Interviewer: The target is a VOC family protein from Pseudomonadota, possibly just one domain of it. Its site mixes aromatic rings with charged, largely acidic loops. How does an antibody Fv cover the greasy parts while accommodating the charges?

Designer: We can explore that through replacements. The structures are computed, so every effect on binding is a prediction rather than a measurement.

Interviewer: Each chain is numbered sequentially, without an antibody numbering scheme.

The target is: MAKILGLGGVFFKSKDPENLAKWYQKWLNMEMAFPYGMSFKPEAIPENGYQVWGAFKQETEYFMPGSKDYMFNLMVDDLDAMLEQLKPSGCQIMADTEKSEYGYFGWFIDPDGNKVELWQPPEKPPSE

The starting Fv is: VH: EVQLVESGGGLVQPGRSLRLSCAASGFKSKNYVLHWARQVPGKGLEWVSGINIRDGIKEYADSVKGRFAMSRDNAKNSLYLEMNSLRTEDTALYYCAKYEYGPFGRYDRPKLVWGQGTTVTVSS VL: DIQMTQSPSSLSASVGDRVTITCRASQSIFKFLSWYQQKPGKAPKLLINSASKLQSGVPPWFSGSGSGTDFTLTISSLQPEDFATYYCQQEDYDIMTFGQGTKVEIK

The predicted pose of the binder on its target:
Amino acid sequence: MAKILGLGGVFFKSKDPENLAKWYQKWLNMEMAFPYGMSFKPEAIPENGYQVWGAFKQETEYFMPGSKDYMFNLMVDDLDAMLEQLKPSGCQIMADTEKSEYGYFGWFIDPDGNKVELWQPPEKPPSE
Amino acid sequence: EVQLVESGGGLVQPGRSLRLSCAASGFKSKNYVLHWARQVPGKGLEWVSGINIRDGIKEYADSVKGRFAMSRDNAKNSLYLEMNSLRTEDTALYYCAKYEYGPFGRYDRPKLVWGQGTTVTVSS
Amino acid sequence: DIQMTQSPSSLSASVGDRVTITCRASQSIFKFLSWYQQKPGKAPKLLINSASKLQSGVPPWFSGSGSGTDFTLTISSLQPEDFATYYCQQEDYDIMTFGQGTKVEIK
């Protein structure tokens, strides 16, 4: 039987893709490789990082205060440092973070109103 | 250590209201659901309602929809069950339970904690 | 809504017996099924999640199997401490849908 092997990419609409790309390059250190995007090669993924495909119920409030029906999850090497880098941008940064054996999580709202979940994968695999 | 302590049970007449409380401690993340379940002595477990803390989604069993309502005091980490229009068949031991899941909805190591229960008796 | 049907509702067995309990879902729940043990006067204890994954501290003579609509809890050699009521439960973390229970009694 044929099967899916993983995520190939995520593509979304933006009212101003050029300015959004510049914003991500400036504040999240994402070097654009093509207008208006980039690719992450597998070698850049931390040892305990992985891809996730998941659907939430339509009533979910988890994507609030973002304005979209989706949320991006972006892996980061150092959550606390990234959140500090984001402060001068003026974007809304959620006050709560989460730290567990699954890694560190934080959230912000980008200029398009996308909620972005930052995930620093754990240094050791979760138990089991 | 997560602990759940129920309170607010008692004897009440049919048609009246009662409010149950579940005091919860030891939480470090929002990846959990707080549930109410009930059990008539000598009978099976029946789910009553649940609130997913991450999503804000509330669900109720059909037998209690429209009569029971949950609310939460985030500052006190307390879950409440407002039980209105009580019926004799609502008589049971009411448990609060926490179902903790992974940040991506994984069940690799779900943690389930039950309280001790609080008894509700609906009788004339 | 999903309905969970357990069979049998009760059974009598001796220490050392192999015990099999089944649970049927009214529609596919993939492998999202838990098994619980409950002793009188105690809260339920989770034994198995995701149809077949034993919880930490659960004895190795418990096992679970199945997917889709049909699931089985097996106690390969019943011990004195295993006389209890067992419940299956659909794993939908917003809802806890229980089977009606199977009481395992001393013969």
């Amino acid at each position: 039987m044929a099967k899916i092997l993983g995520l190939g990419g995520v593509f979304f609409k933006s009212k101003d893709p050029e300015n959004l790309a510049k914003w991500y390059q400036k504040w999240l250190n994402m070097e654009m490789a093509f207008p208006y995007g980039m690719s992450f090669k597998p070698e850049a993924i931390p040892e305990n990082g992985y891809q996730v495909w998941g659907a939430f119920k339509q009533e979910t409030e988890y994507f609030m205060p973002g304005s979209k029906d989706y949320m991006f999850n972006l892996m980061v090497d150092d959550l606390d440092a990234m959140l500090e880098q984001l402060k001068p941008s003026g974007c809304q940064i959620m006050a709560d973070t989460e730290k567990s054996e699954y890694g560190y999580f934080g959230w912000f709202i980008d200029p398009d109103g996308n909620k972005v979940e930052l995930w620093q994968p754990p240094e050791k695999p979760p138990s089991e | 250590e997560v602990q759940l302590v129920e309170s607010g049970g008692g004897l009440v007449q049919p048609g009246r209201s009662l409010r149950l409380s579940c005091a919860a401690s030891g939480f470090k993340s929002k990846n959990y659901v707080l549930h109410w379940a009930r059990q008539v002595p000598g009978k099976g477990l029946e789910w009553v309602s649940g609130i997913n803390i991450r999503d804000g989604i509330k669900e109720y069993a059909d037998s209690v929809k429209g009569r029971f309502a949950m609310s939460r005091d985030n500052a006190k980490n307390s879950l409440y069950l407002e039980m209105n229009s009580l019926r004799t068949e609502d008589t049971a031991l009411y448990y609060c339970a926490k179902y903790e899941y992974g940040p991506f909805g994984r069940y690799d190591r779900p943690k389930l904690v039950w309280g001790q229960g609080t008894t509700v008796t609906v009788s004339s | 809504d999903i309905q969970m049907t357990q069979s049998p509702s009760s059974l009598s067995a001796s220490v050392g017996d192999r015990v099999t309990i089944t649970c049927r879902a009214s529609q596919s729940i993939f492998k999202f099924l838990s098994w619980y043990q409950q002793k009188p006067g105690k809260a339920p204890k989770l034994l198995i999640n995701s149809a077949s994954k034993l919880q930490s501290g659960v004895p190795p003579w418990f096992s679970g199997s199945g997917s889709g609509t049909d699931f089985t809890l097996t106690i390969s050699s019943l011990q004195p401490e295993d006389f209890a009521t067992y419940y299956c439960q659909q794993e939908d973390y917003d809802i806890m849908t229980f089977g009606q229970g199977t009481k395992v009694e001393i013969k």

Say we put tryptophan in place of VH Arg54 and valine in place of VH Phe104. The arginine rests on target Phe56 and Tyr62, the phenylalanine on Tyr50, Val52, Phe105 and Trp119. Gain, loss or no real change?

Designer: A large predicted loss. No reliable pose emerges. Valine may be too short for that hydrophobic patch, though tryptophan could also be responsible.

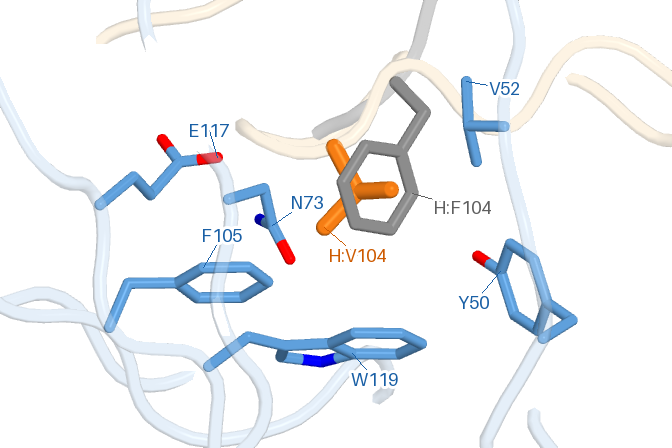
Valine replacing VH Phe104 near target Tyr50, Val52, Phe105 and Trp119, with the old side chain gray, the new orange and target residues blue. Throughout, dashed lines are the polar contacts of just the one model drawn; the text counts only contacts that most of the models share.

Interviewer: Tag this mutant better, worse or tie: isoleucine in place of VH Arg54, and phenylalanine in place of VH Pro103, which lies against target Tyr102 and Phe105.

Designer: Far worse, by prediction. Again the complex is too uncertain to read. Losing proline's rigidity or arginine's reach could explain it.

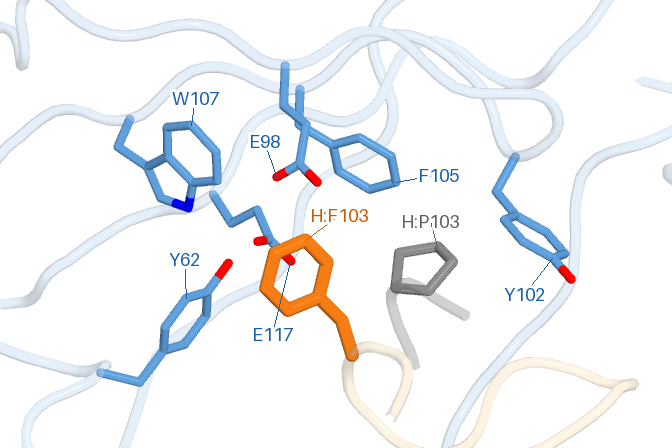
Phenylalanine replacing VH Pro103 near target Tyr102 and Phe105.

Interviewer: Rate phenylalanine in place of VH Asn31 with threonine in place of VH Asp108. The old residues only graze target Glu98 and Tyr102, respectively.

Designer: It helps in the model, and both carry forward. Phe31 covers target Glu98 and Phe105, and Thr108 meets Glu128. VH Lys30 and Arg109 gain hydrogen bonds, and VH Lys111 pairs with target Glu101. Burying a ring and removing an acid near glutamates may both contribute.

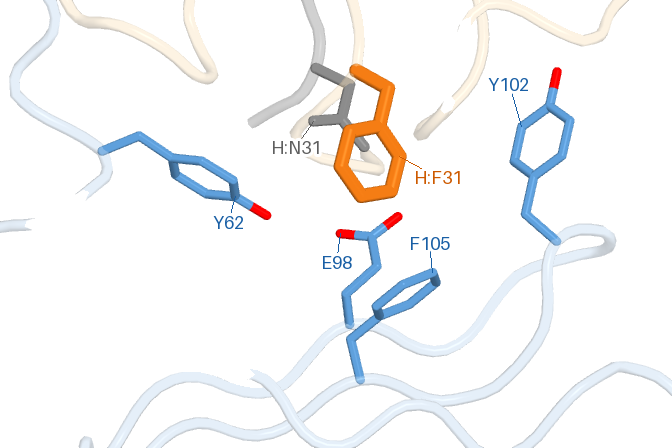
Phenylalanine replacing VH Asn31 near target Glu98, Tyr102 and Phe105.

Interviewer: Suppose threonine goes in place of both VH Lys28 and VH Asp55. The lysine brushes target Glu98. The aspartate touches Phe56, hydrogen-bonds to Thr60 and makes a backbone bond with Glu61.

Designer: A predicted gain, giving the best design so far. Thr28 stays peripheral. Thr55 gives up the Thr60 hydrogen bond but keeps the packing and backbone bond. The contacts don't explain the gain, though shedding negative charge beside an acidic loop might.

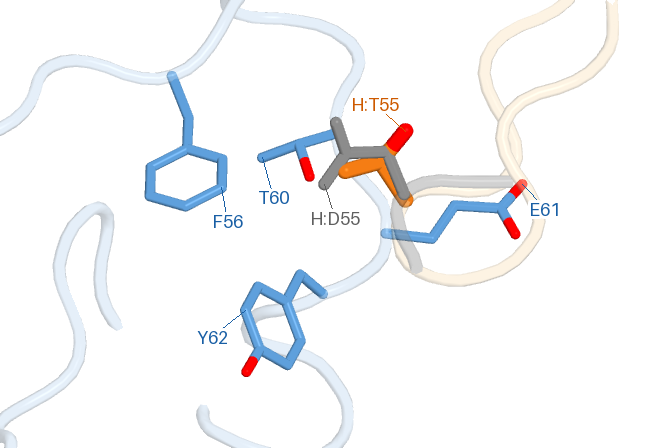
Threonine replacing VH Asp55 near target Phe56, Thr60 and Glu61.

Interviewer: How would you tag serine in place of VH Ile57, which spans target Lys57, Glu59 and Thr60, plus methionine in place of VH Phe104 on the hydrophobic patch?

Designer: Predicted far worse than the best design so far. Serine only skims target Lys57. Methionine keeps Val52 and reaches Phe56, but leaves Tyr50, Phe105 and Trp119. Packing probably suffers at both spots.

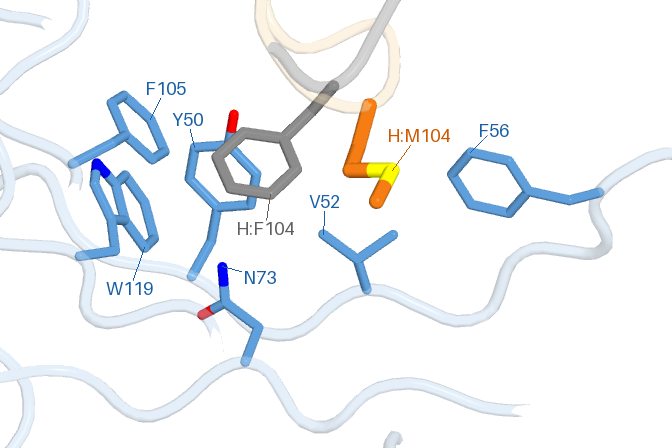
Methionine replacing VH Phe104 near target Tyr50, Val52, Phe56, Phe105 and Trp119.

Interviewer: Does it help or hurt to have asparagine in place of VH Thr55 and histidine in place of VH Ile57? Together the old pair lines the target from Phe56 to Glu61.

Designer: It is predicted to hurt badly. With no trustworthy pose, I can only guess that this stretch depends on their compact, branched shapes.

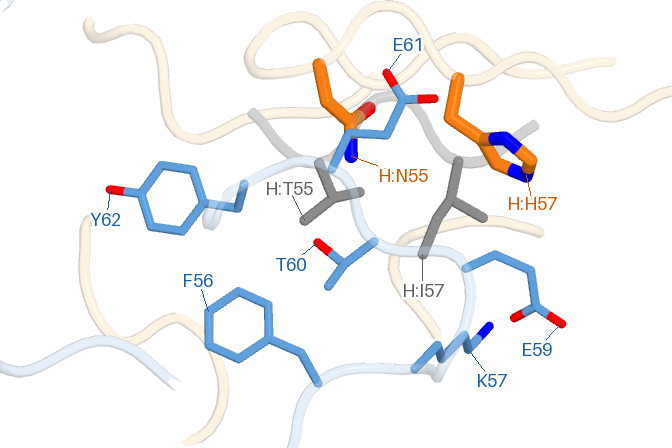
Asparagine and histidine replacing VH Thr55 and Ile57 near target Phe56, Lys57, Glu59, Thr60 and Glu61.

Interviewer: Say we put lysine in place of VH Arg54, now against target Tyr62, and arginine in place of VH Ile57, against Lys57, Glu59 and Thr60.

Designer: A large computed loss. Lys54 finds no stable partner. Arg57 forms a salt bridge with target Glu59 but sits near positive Lys57, and VH Thr55 loses its packing and backbone bond. One ion pair apparently cannot repay that disruption.

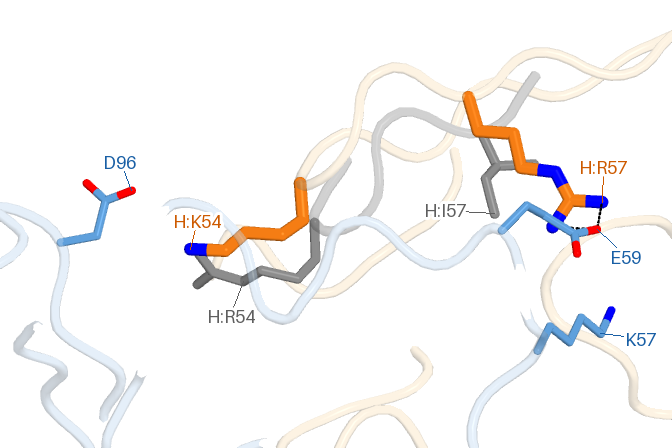
Arginine and lysine replacing VH Ile57 and Arg54, with the old binder laid onto the new pose, near target Lys57, Glu59 and Asp96.

Interviewer: Tag arginine in place of VH Gly56, which grazes target Glu61, with valine in place of VH Arg106, which has no lasting contact.

Designer: Better, as modelled, and this becomes the best design so far. Arg56 lies along target Glu61 and forms a salt bridge, while Val106 meets Tyr50. These chemical matches seem to outweigh losing the bridge from VH Glu59 to target Lys57 and VH Arg109's packing against Glu128.

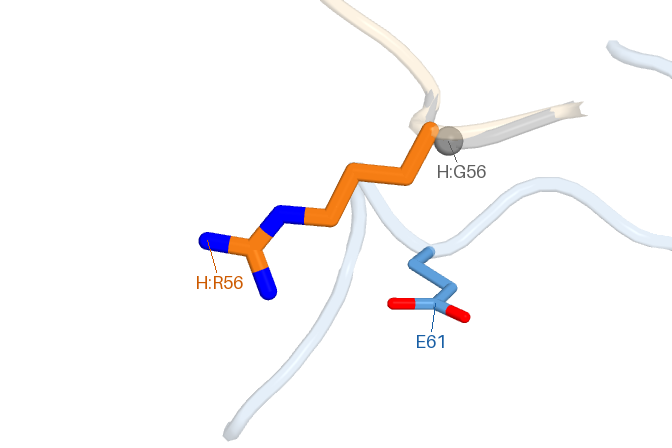
Arginine replacing VH Gly56 near target Glu61.

Interviewer: Rate isoleucine in place of VH Phe31 and proline in place of VH Glu100. The ring now touches target Glu98, Tyr102 and Phe105, and the glutamate hydrogen-bonds to Tyr102.

Designer: It hurts, by prediction. Ile31 retains only target Glu98, Pro100 has no steady partner, and VH Lys111 loses its salt bridge. VH Tyr107 picks up target Tyr102, evidently without making up the difference.

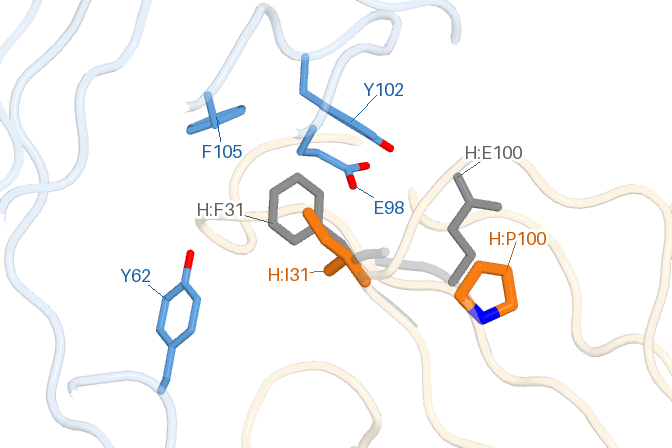
Isoleucine and proline replacing VH Phe31 and Glu100 near target Glu98, Tyr102 and Phe105.

Interviewer: Gain or loss with glutamate in place of VH Thr55 and lysine in place of VH Thr108? The first holds target Phe56, Thr60 and Glu61; the second now touches Tyr102 and Pro126.

Designer: A predicted loss. Glu55 keeps those contacts and adds a hydrogen bond to Thr60, but returns an acid to an acidic neighborhood, which may be costly. Lys108 loses target Tyr102, and VH Tyr107 slips off Tyr50.

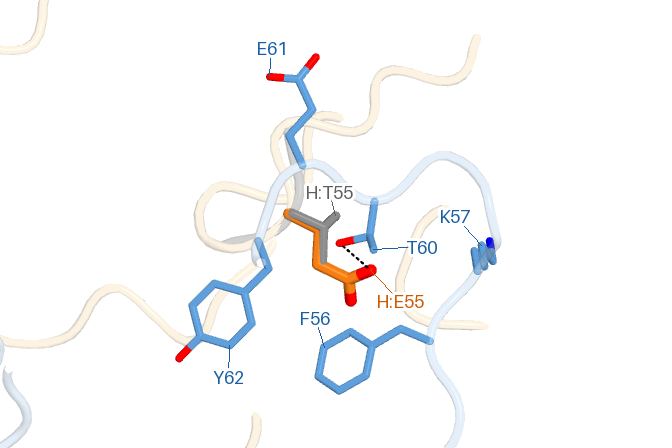
Glutamate replacing VH Thr55 near target Phe56, Thr60 and Glu61.

Interviewer: Tag arginine in place of both VH Glu59 and VH Tyr101, which lightly touch target Lys57 and Tyr102, respectively.

Designer: A computed tie, so neither is kept. Arg59 pairs with the target's Glu59 but approaches its Lys57, and attraction may cancel repulsion. Arg101 makes no consistent contact.

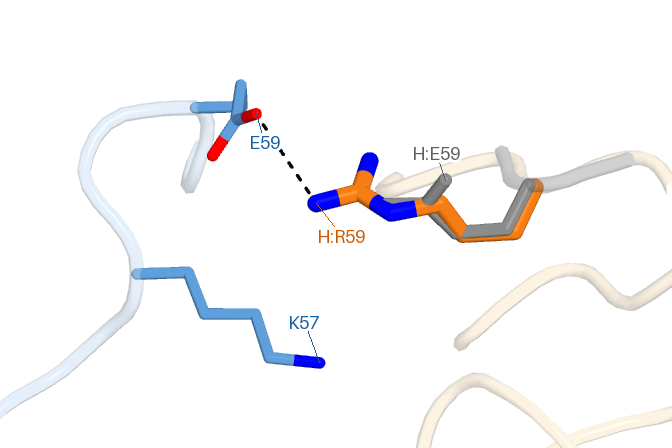
Arginine replacing VH Glu59 near target Lys57 and Glu59.

Interviewer: Rate histidine in place of VH Phe31, against target Glu98, Tyr102 and Phe105, with serine in place of VH Arg56, paired with Glu61.

Designer: It hurts greatly in the model. His31 hydrogen-bonds to target Glu98 but leaves both rings. Ser56 touches Glu61 without a salt bridge. Other ion pairs rearrange, apparently without compensating.

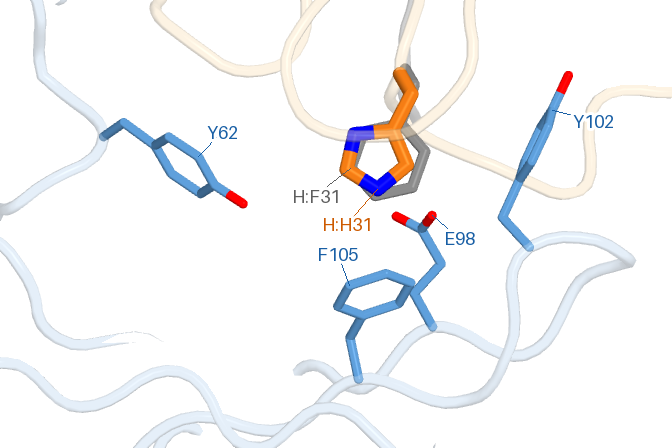
Histidine replacing VH Phe31 near target Glu98, Tyr102 and Phe105.

Interviewer: Say we put asparagine in place of VH Ser29, against target Tyr102, and glutamine in place of VH Ile57, across Lys57, Glu59 and Thr60.

Designer: A large predicted loss. Asn29 keeps its contact. Gln57 hydrogen-bonds to target Glu59 but leaves Thr60, while VH Thr55 loses Thr60 and its backbone bond. I suspect isoleucine helps seat that whole loop.

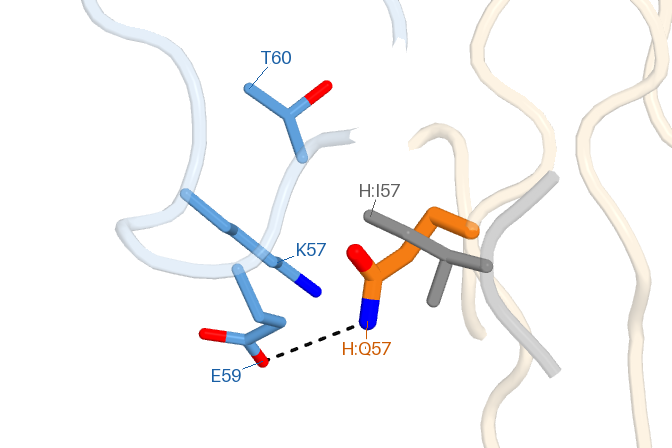
Glutamine replacing VH Ile57 near target Lys57, Glu59 and Thr60.

Interviewer: Tag methionine in place of both VH Phe31 and VH Phe104. The first covers target Glu98, Tyr102 and Phe105; the second, Tyr50, Val52, Phe105 and Trp119.

Designer: Worse, by prediction. Met104 keeps its partners this time, but Met31 holds only Glu98, and VH Glu100 loses its hydrogen bond. That suggests position 31 needs the ring, though Met104 may contribute.

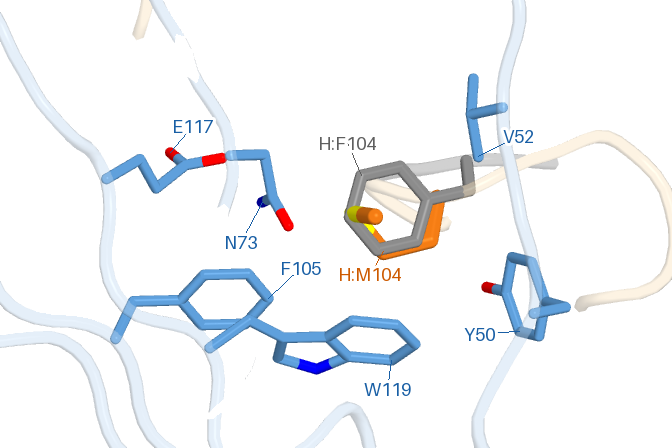
Methionine replacing VH Phe104 near target Tyr50, Val52, Phe105 and Trp119.

Interviewer: Which design comes out best overall?

Designer: The one with VH Thr28, Phe31, Thr55, Arg56, Val106 and Thr108, and VL unchanged. It is predicted to bind far better than the start, with a confidently modelled interface.

Its sequence is: VH: EVQLVESGGGLVQPGRSLRLSCAASGFTSKFYVLHWARQVPGKGLEWVSGINIRTRIKEYADSVKGRFAMSRDNAKNSLYLEMNSLRTEDTALYYCAKYEYGPFGVYTRPKLVWGQGTTVTVSS VL: DIQMTQSPSSLSASVGDRVTITCRASQSIFKFLSWYQQKPGKAPKLLINSASKLQSGVPPWFSGSGSGTDFTLTISSLQPEDFATYYCQQEDYDIMTFGQGTKVEIK

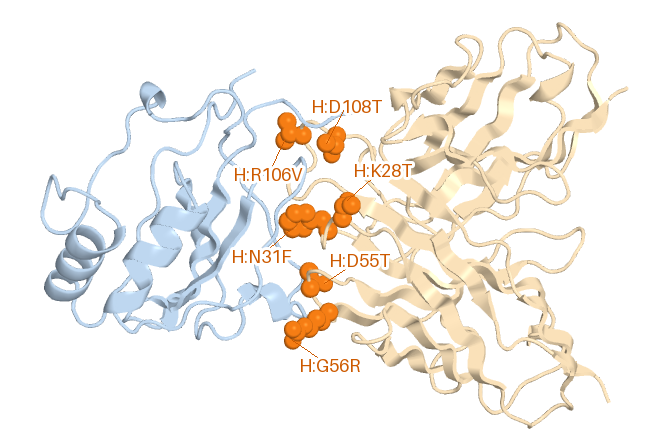
The final complex, with the target pale blue, the binder pale orange and side chains that differ from the start as orange spheres.

Interviewer: What does this target want from a binder?

Designer: Replacements came in pairs, so individual credit is inferred. The predictions favor hydrophobic cover for the target's rings: phenylalanine at VH 31 and 104, supported by Pro103 and Val106. Along the target's Phe56 to Tyr62 stretch, they favor VH Arg54, neutral Thr55, positive Arg56 and branched, hydrophobic Ile57. VH Thr108 and Glu100 meet target Tyr102, VH Lys111 pairs with target Glu101, and VL Asp92 and Asp94 pair with target Lys57.

They argue against losing either phenylalanine, replacing VH Arg54, or putting an acid at VH 55 or a polar residue at VH 57. Here, a new hydrogen bond or salt bridge seems a poor trade for established packing.